The target was a BolA family transcriptional regulator.

Target sequence: MSETRIAAIRQRLTDALEPSYLEVIDESHLHVGHPGAKDGKGHFRVVISSKQFKGLRPIAQHRLVYDAVADLLETDVHALSIEVR

Starting antibody Fv, with each chain numbered sequentially: VH: EVQLVQSGAEVKKPGSSVKVSCKASGGSSNIIFISWVRQAPGQGLEWMGVILRQVGLPNYAQKFQGRVTITADESTSTAYMELSSLRSEDTAVYYCARGKGAKIYPFYWGQGTLVTVSS VL: NFMLTQPHSVSESPGKTVTISCTRSSGRILKNGLQWYQQRPGSAPTTVIYEANKRPSGVPDRFSGSIDSSSNSASLTISGLKTEDEADYYCQSADPSTGVLVFGGGTKLTVL

The predicted pose of the binder on its target:
Amino acid sequence: MSETRIAAIRQRLTDALEPSYLEVIDESHLHVGHPGAKDGKGHFRVVISSKQFKGLRPIAQHRLVYDAVADLLETDVHALSIEVR
Amino acid sequence: EVQLVQSGAEVKKPGSSVKVSCKASGGSSNIIFISWVRQAPGQGLEWMGVILRQVGLPNYAQKFQGRVTITADESTSTAYMELSSLRSEDTAVYYCARGKGAKIYPFYWGQGTLVTVSS
Amino acid sequence: NFMLTQPHSVSESPGKTVTISCTRSSGRILKNGLQWYQQRPGSAPTTVIYEANKRPSGVPDRFSGSIDSSSNSASLTISGLKTEDEADYYCQSADPSTGVLVFGGGTKLTVL
Repeated sequence: MSETRIAAIRQRLTDALEPSYLEVIDESHLHVGHPGAKDGKGHFRVVISSKQFKGLRPIAQHRLVYDAVADLLETDVHALSIEVR
Repeated sequence: EVQLVQSGAEVKKPGSSVKVSCKASGGSSNIIFISWVRQAPGQGLEWMGVILRQVGLPNYAQKFQGRVTITADESTSTAYMELSSLRSEDTAVYYCARGKGAKIYPFYWGQGTLVTVSS
Repeated sequence: NFMLTQPHSVSESPGKTVTISCTRSSGRILKNGLQWYQQRPGSAPTTVIYEANKRPSGVPDRFSGSIDSSSNSASLTISGLKTEDEADYYCQSADPSTGVLVFGGGTKLTVL
């Protein structure tokens, strides 16, 4: 269920990064026919800001987000795009 | 199963550039960090940089900043490393490596590409 | 901005145990991102330990890894040494703020 996956992503990111802004968007419908969509995993977009990102290069900011949701990326989430604000 | 296949060996003249490819396939993750690591004859492993392939975000070791360019073509599942202004000291085997799942740390390694820089 | 220091070489007899150290020069050594690679002559590296103490599938349980916070070091331990274990071994860690990876200088293991 989309809402369950969104809630799980929000919980991991909130716990790990204490974001000042967080939006999790299910974009699975934009990827119909994509090879990854066949395994039932979704595509999500994360818009996030956190004090923990200060002083980090963009690739390190992305790494922190991926580390926070690493378990979900193995099971429920095929792709996660990240917009840092 | 994750598989990394690199382009073939190259012989280059000083002052030229080389571009090595690394096609990464397999695994369940669509978030893929590809590192480039070189090894000169008889020497240890030296990290050159990394790219987040899906987004095209690179990071380079300071030693190579300004000479190395790491890029990706997601449509072909391929990363590239280009090293410019080649000198004899750049003679090495160049490896690509991928993390386990969405991790940045090398875990799966390509077969290596020998680049020989000689006149 | 840190270095990982390994002994240049170690040797030990078949059936014995060897420990290869990896000492971090600054900042605390952490399990996350601490890897050990084996490289046989003429071959690409292969991962024998990841995240300080985890073994990839297919790596024998005689390979183990640990961290010692007091000496700020990691160790690769190979028990029951076999001649096929003769290789170069590299540790690797990362600077979490920059994403820069650092390799140790490597250790040549000789099994005599």

No binding measurements were used here, and every structure and effect is a computed prediction.

The first mutant changed S to N at heavy-chain position 28 and left predicted binding about the same. Serine had only grazed target K41 and H78, and asparagine grazed K41 alone, so little seemed to depend on this side chain. The starting design remained the reference, the best design so far.

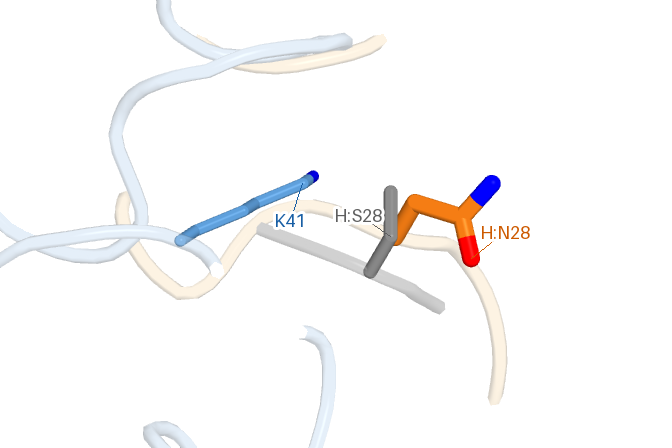
Heavy-chain S to N at position 28 near target K41, with the old side chain gray, the new one orange and the target blue. Here and below, any dashes link polar atoms that lie close in one sampled model; a bond that most other predictions lack is treated as absent in the text.

Swapping L to T at heavy-chain position 57 was predicted to diminish binding sharply. Leucine had rested against target P58 and H62, whereas the mutant could not be placed reliably on the target. The shorter, more polar threonine probably could not cover that patch.

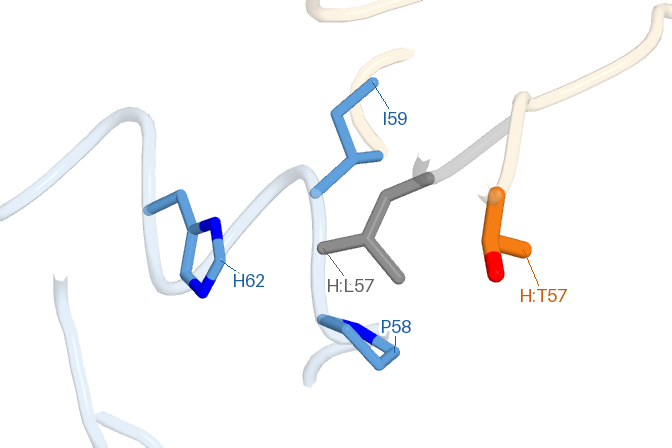
Heavy-chain L to T at position 57, with target P58, I59 and H62.

A swap of I to V at heavy-chain position 31 was predicted to boost binding, and the mutant became the reference. Both side chains lay against target Y66 and L73, so the contacts did not explain the advantage of the smaller one.

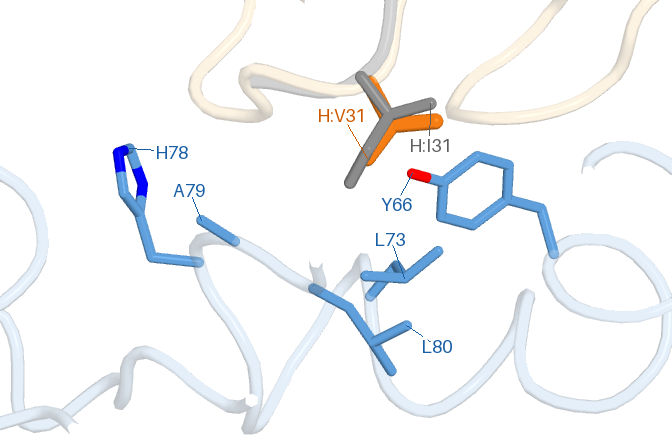
Heavy-chain I to V at position 31, with target Y66, L73, H78, A79 and L80.

Changing A to S at light-chain position 94 boosted predicted binding and was carried forward. Alanine had no stable contact, while serine, with its added hydroxyl, hydrogen-bonded to target R63. Backbone hydrogen bonds also formed between light-chain S97 and target R57 and between heavy-chain N30 and target H78. Light-chain T98 settled against target R57, although heavy-chain L52 left target I59. Serine may have helped position its loop.

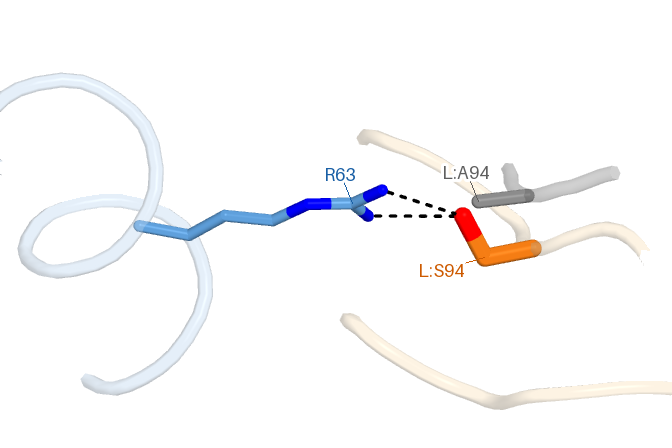
Light-chain A to S at position 94, with target R63.

The next mutant combined L to D at heavy-chain position 52 with N to E at heavy-chain position 59. It was predicted to boost binding and became the reference. Where leucine had simply leaned on target H62 and Y66, aspartate hydrogen-bonded to both. Glutamate replaced asparagine's hydrogen bond to target R57 with a salt bridge and stayed against target I59. Heavy-chain I32, Q54 and V55 gained contacts, while V31 lost its packing and N30 its backbone-to-backbone bond. Both acids plausibly suited their polar partners, but neither swap was tested alone.

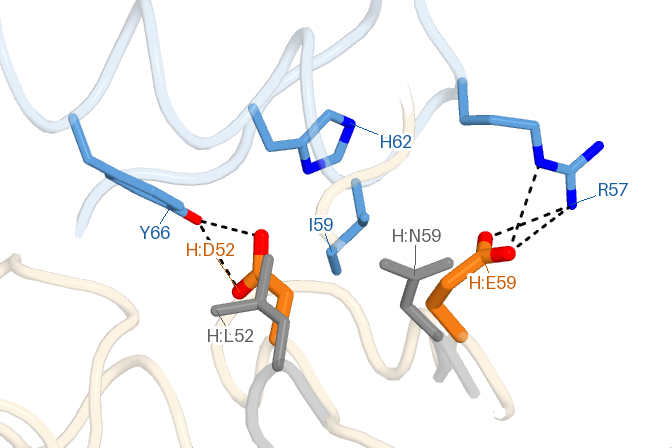
Heavy-chain L to D at position 52 and N to E at position 59, with target R57, I59, H62 and Y66.

With Q to N at heavy-chain position 54, predicted binding hardly moved, and the reference stood. Glutamine had contacted target Y66 and A79 and hydrogen-bonded to the backbone of L80, whereas the shorter asparagine merely brushed Y66 and L80. Why this loss cost so little was unclear.

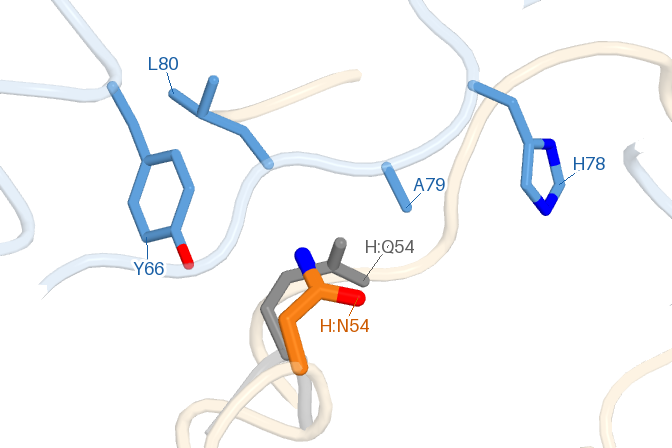
Heavy-chain Q to N at position 54, with target Y66, H78, A79 and L80.

The swap of F to Y at heavy-chain position 33 was predicted to diminish binding. Phenylalanine had sat among target I59, R63 and Y66, and tyrosine lost the R63 contact. Heavy-chain V50 also parted from target I59, and heavy-chain D52 lost its hydrogen bond to target H62, suggesting that the extra hydroxyl disturbed a snug site.

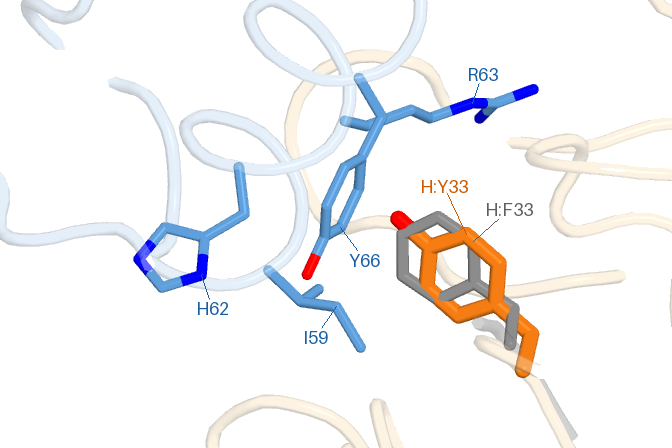
Heavy-chain F to Y at position 33, with target I59, H62, R63 and Y66.

Together, F to A at heavy-chain position 33 and V to W at heavy-chain position 55 greatly diminished predicted binding. Phenylalanine had contacted target I59, R63 and Y66, and valine target H62 and S81, but the mutant gave no dependable model of the complex. A cavity left by alanine, crowding by tryptophan or both could have been responsible.

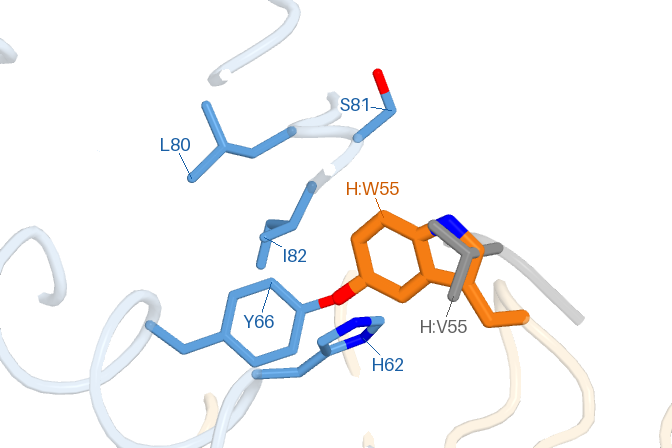
Heavy-chain V to W at position 55, with target H62, Y66, L80, S81 and I82.

Pairing F to Y at heavy-chain position 33 with P to K at light-chain position 96 was predicted to diminish binding. The losses seen with tyrosine alone recurred, and heavy-chain V55 also left target S81. Lysine, like proline, only skimmed target L56 and A60, making tyrosine the likelier cause.

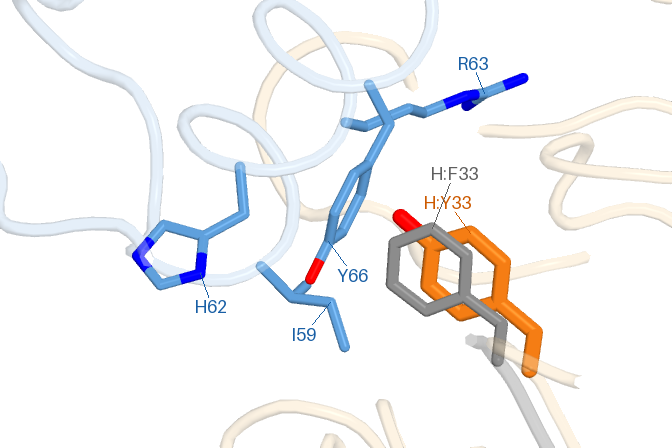
Heavy-chain F to Y at position 33, beside target I59, H62, R63 and Y66.

For V to I at heavy-chain position 55, the prediction was a large loss of binding. Both residues contacted target H62 and S81, while heavy-chain Q54 traded its packing against target Y66 for a hydrogen bond. Space may have been tight, but these modest changes did not account for so large an effect.

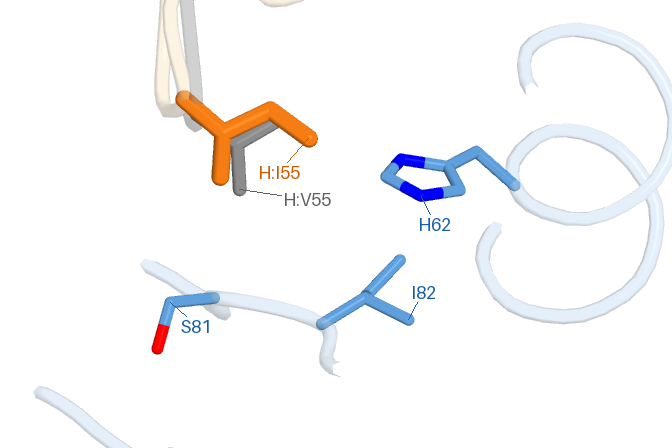
Heavy-chain V to I at position 55, with target H62, S81 and I82.

On its own, P to K at light-chain position 96 was predicted to be roughly neutral and was not kept. Proline's glancing contacts gave way to a hydrogen bond from the lysine backbone to target R63, and heavy-chain Q54 and V55 reached target L80 and I82, respectively. The result supported tyrosine as the liability in the earlier pairing.

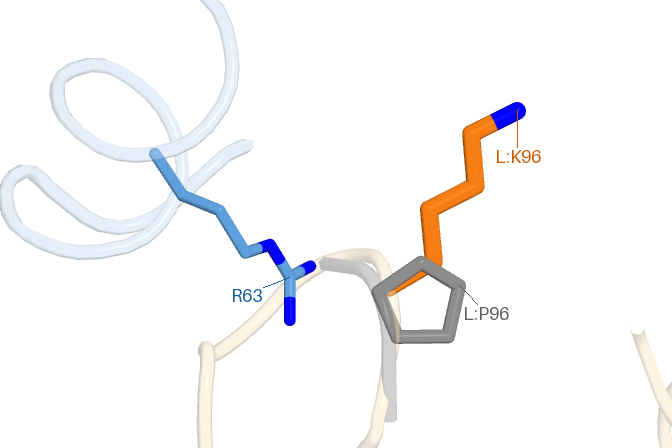
Light-chain P to K at position 96, with target R63.

A mutant carrying T to E at light-chain position 98 showed diminished predicted binding. Threonine's packing against target R57 was replaced by a backbone hydrogen bond to target R63, and heavy-chain Q54 lost its bond to the backbone of target L80. The new bond apparently did not compensate.

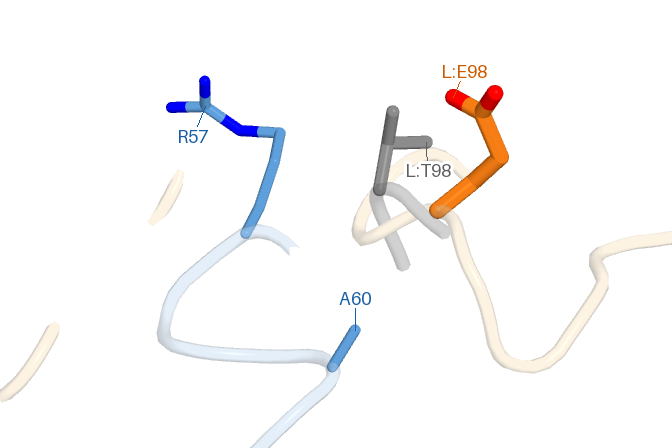
Light-chain T to E at position 98, with target R57 and A60.

Combining F to Y at heavy-chain position 33 with V to E at heavy-chain position 55 was predicted to diminish binding severely. Glutamate stayed against target H62 and hydrogen-bonded to the backbone of I82, but lacked valine's contact with S81. The losses associated with tyrosine returned, and heavy-chain Q54 no longer lay against target Y66. Since tyrosine alone had cost less, the longer, charged glutamate probably added to the damage.

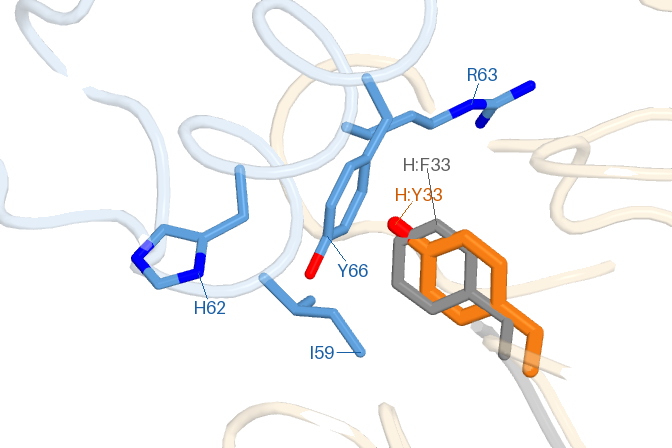
Heavy-chain F to Y at position 33, among target I59, H62, R63 and Y66.

Two heavy-chain swaps, N to E at position 30 and I to M at position 104, together left predicted binding essentially unchanged and were not retained. Glutamate, like asparagine, touched and hydrogen-bonded to target H78, though no longer to its backbone. Methionine took over isoleucine's place against target R63, so each swap seemed to preserve the old role.

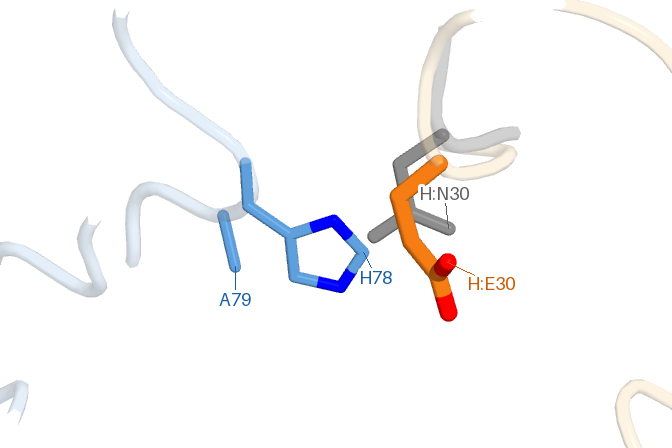
Heavy-chain N to E at position 30, with target H78 and A79.

Changing D to M at heavy-chain position 52 was predicted to diminish binding greatly. Methionine lay against target H62 and Y66 without aspartate's hydrogen bonds. Heavy-chain I32, V50 and Q54 lost packing, while S29 and V31 gained some. Considered alongside the earlier leucine, this suggested that the site preferred a short hydrogen-bond acceptor to nonpolar bulk.

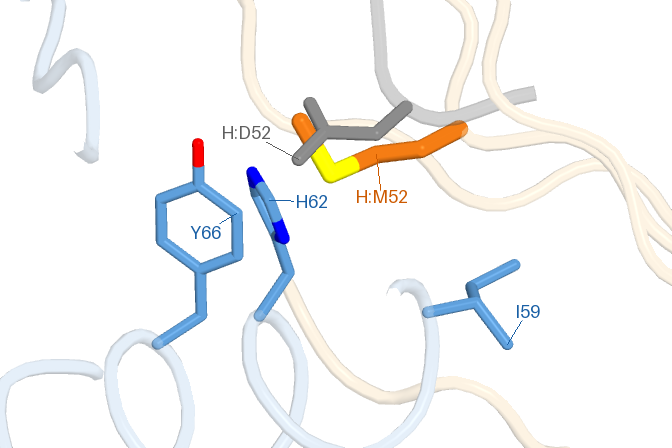
Heavy-chain D to M at position 52, with target I59, H62 and Y66.

The swap of I to E at heavy-chain position 104 diminished predicted binding. Glutamate kept isoleucine's contact with target R63 and added a salt bridge, but heavy-chain F33 lost touch with that arginine. As methionine had been tolerated, nonpolar packing along the arginine may have mattered more than charge pairing.

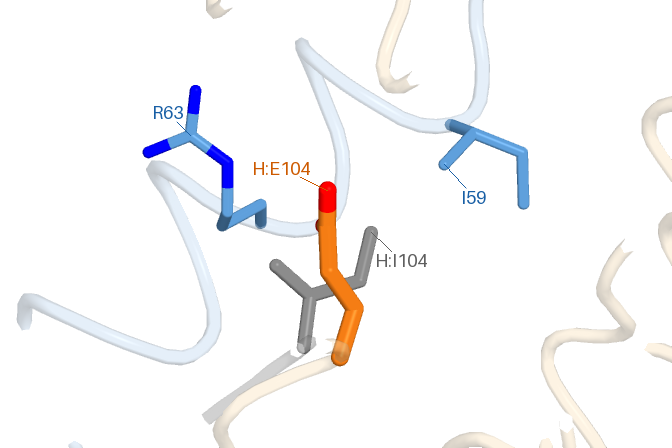
Heavy-chain I to E at position 104, with target I59 and R63.

Swapping S to T at heavy-chain position 29 made no appreciable difference to predicted binding, and the reference was retained. Serine had rested on target E74 and threonine made no lasting contact, implying that this interaction contributed little.

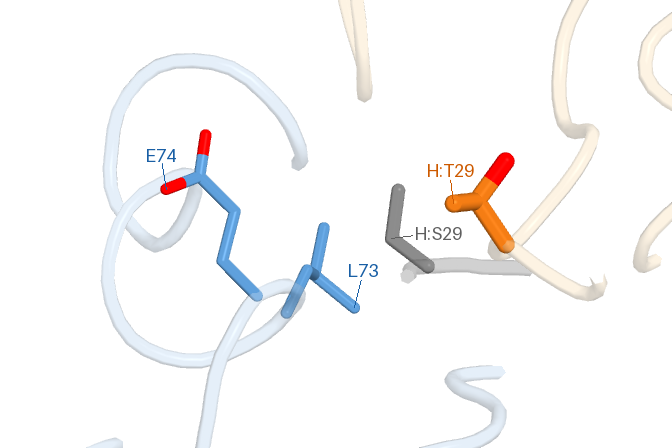
Heavy-chain S to T at position 29, with target L73 and E74.

The best design of the series carried heavy-chain V31, D52 and E59 and light-chain S94. It was predicted to bind far better than the start, and its interface was modelled with confidence.

Its sequence was: VH: EVQLVQSGAEVKKPGSSVKVSCKASGGSSNVIFISWVRQAPGQGLEWMGVIDRQVGLPEYAQKFQGRVTITADESTSTAYMELSSLRSEDTAVYYCARGKGAKIYPFYWGQGTLVTVSS VL: NFMLTQPHSVSESPGKTVTISCTRSSGRILKNGLQWYQQRPGSAPTTVIYEANKRPSGVPDRFSGSIDSSSNSASLTISGLKTEDEADYYCQSSDPSTGVLVFGGGTKLTVL

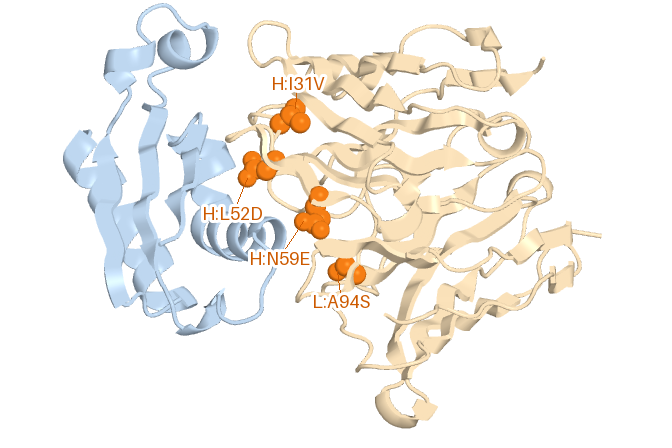
The whole final complex, with the target pale blue, the binder pale orange and the side chains that differ from the start as orange spheres.

Overall, the predictions favored a binder that covered the target helix bearing P58, I59, H62, R63 and Y66 with closely fitted nonpolar side chains: heavy-chain phenylalanine at 33, valine at 55, leucine at 57 and isoleucine or perhaps methionine at 104. Among these, they favored a short hydrogen-bond acceptor at heavy-chain 52 for target H62 and Y66. The best model also paired heavy-chain E59 with target R57 and heavy-chain K103 with target D67, although neither salt bridge was tested separately. Serine was preferred to alanine at light-chain 94, threonine to glutamate at light-chain 98, and valine to isoleucine at heavy-chain 31.

Heavy-chain positions 28, 29, 30 and 54 and light-chain position 96 tolerated the swaps tried. In the heavy chain, the predictions argued against a ring hydroxyl at 33, side chains larger than valine at 55, a short polar residue at 57, a nonpolar one at 52 and an acid at 104. An added hydrogen bond or salt bridge did not by itself ensure stronger predicted binding.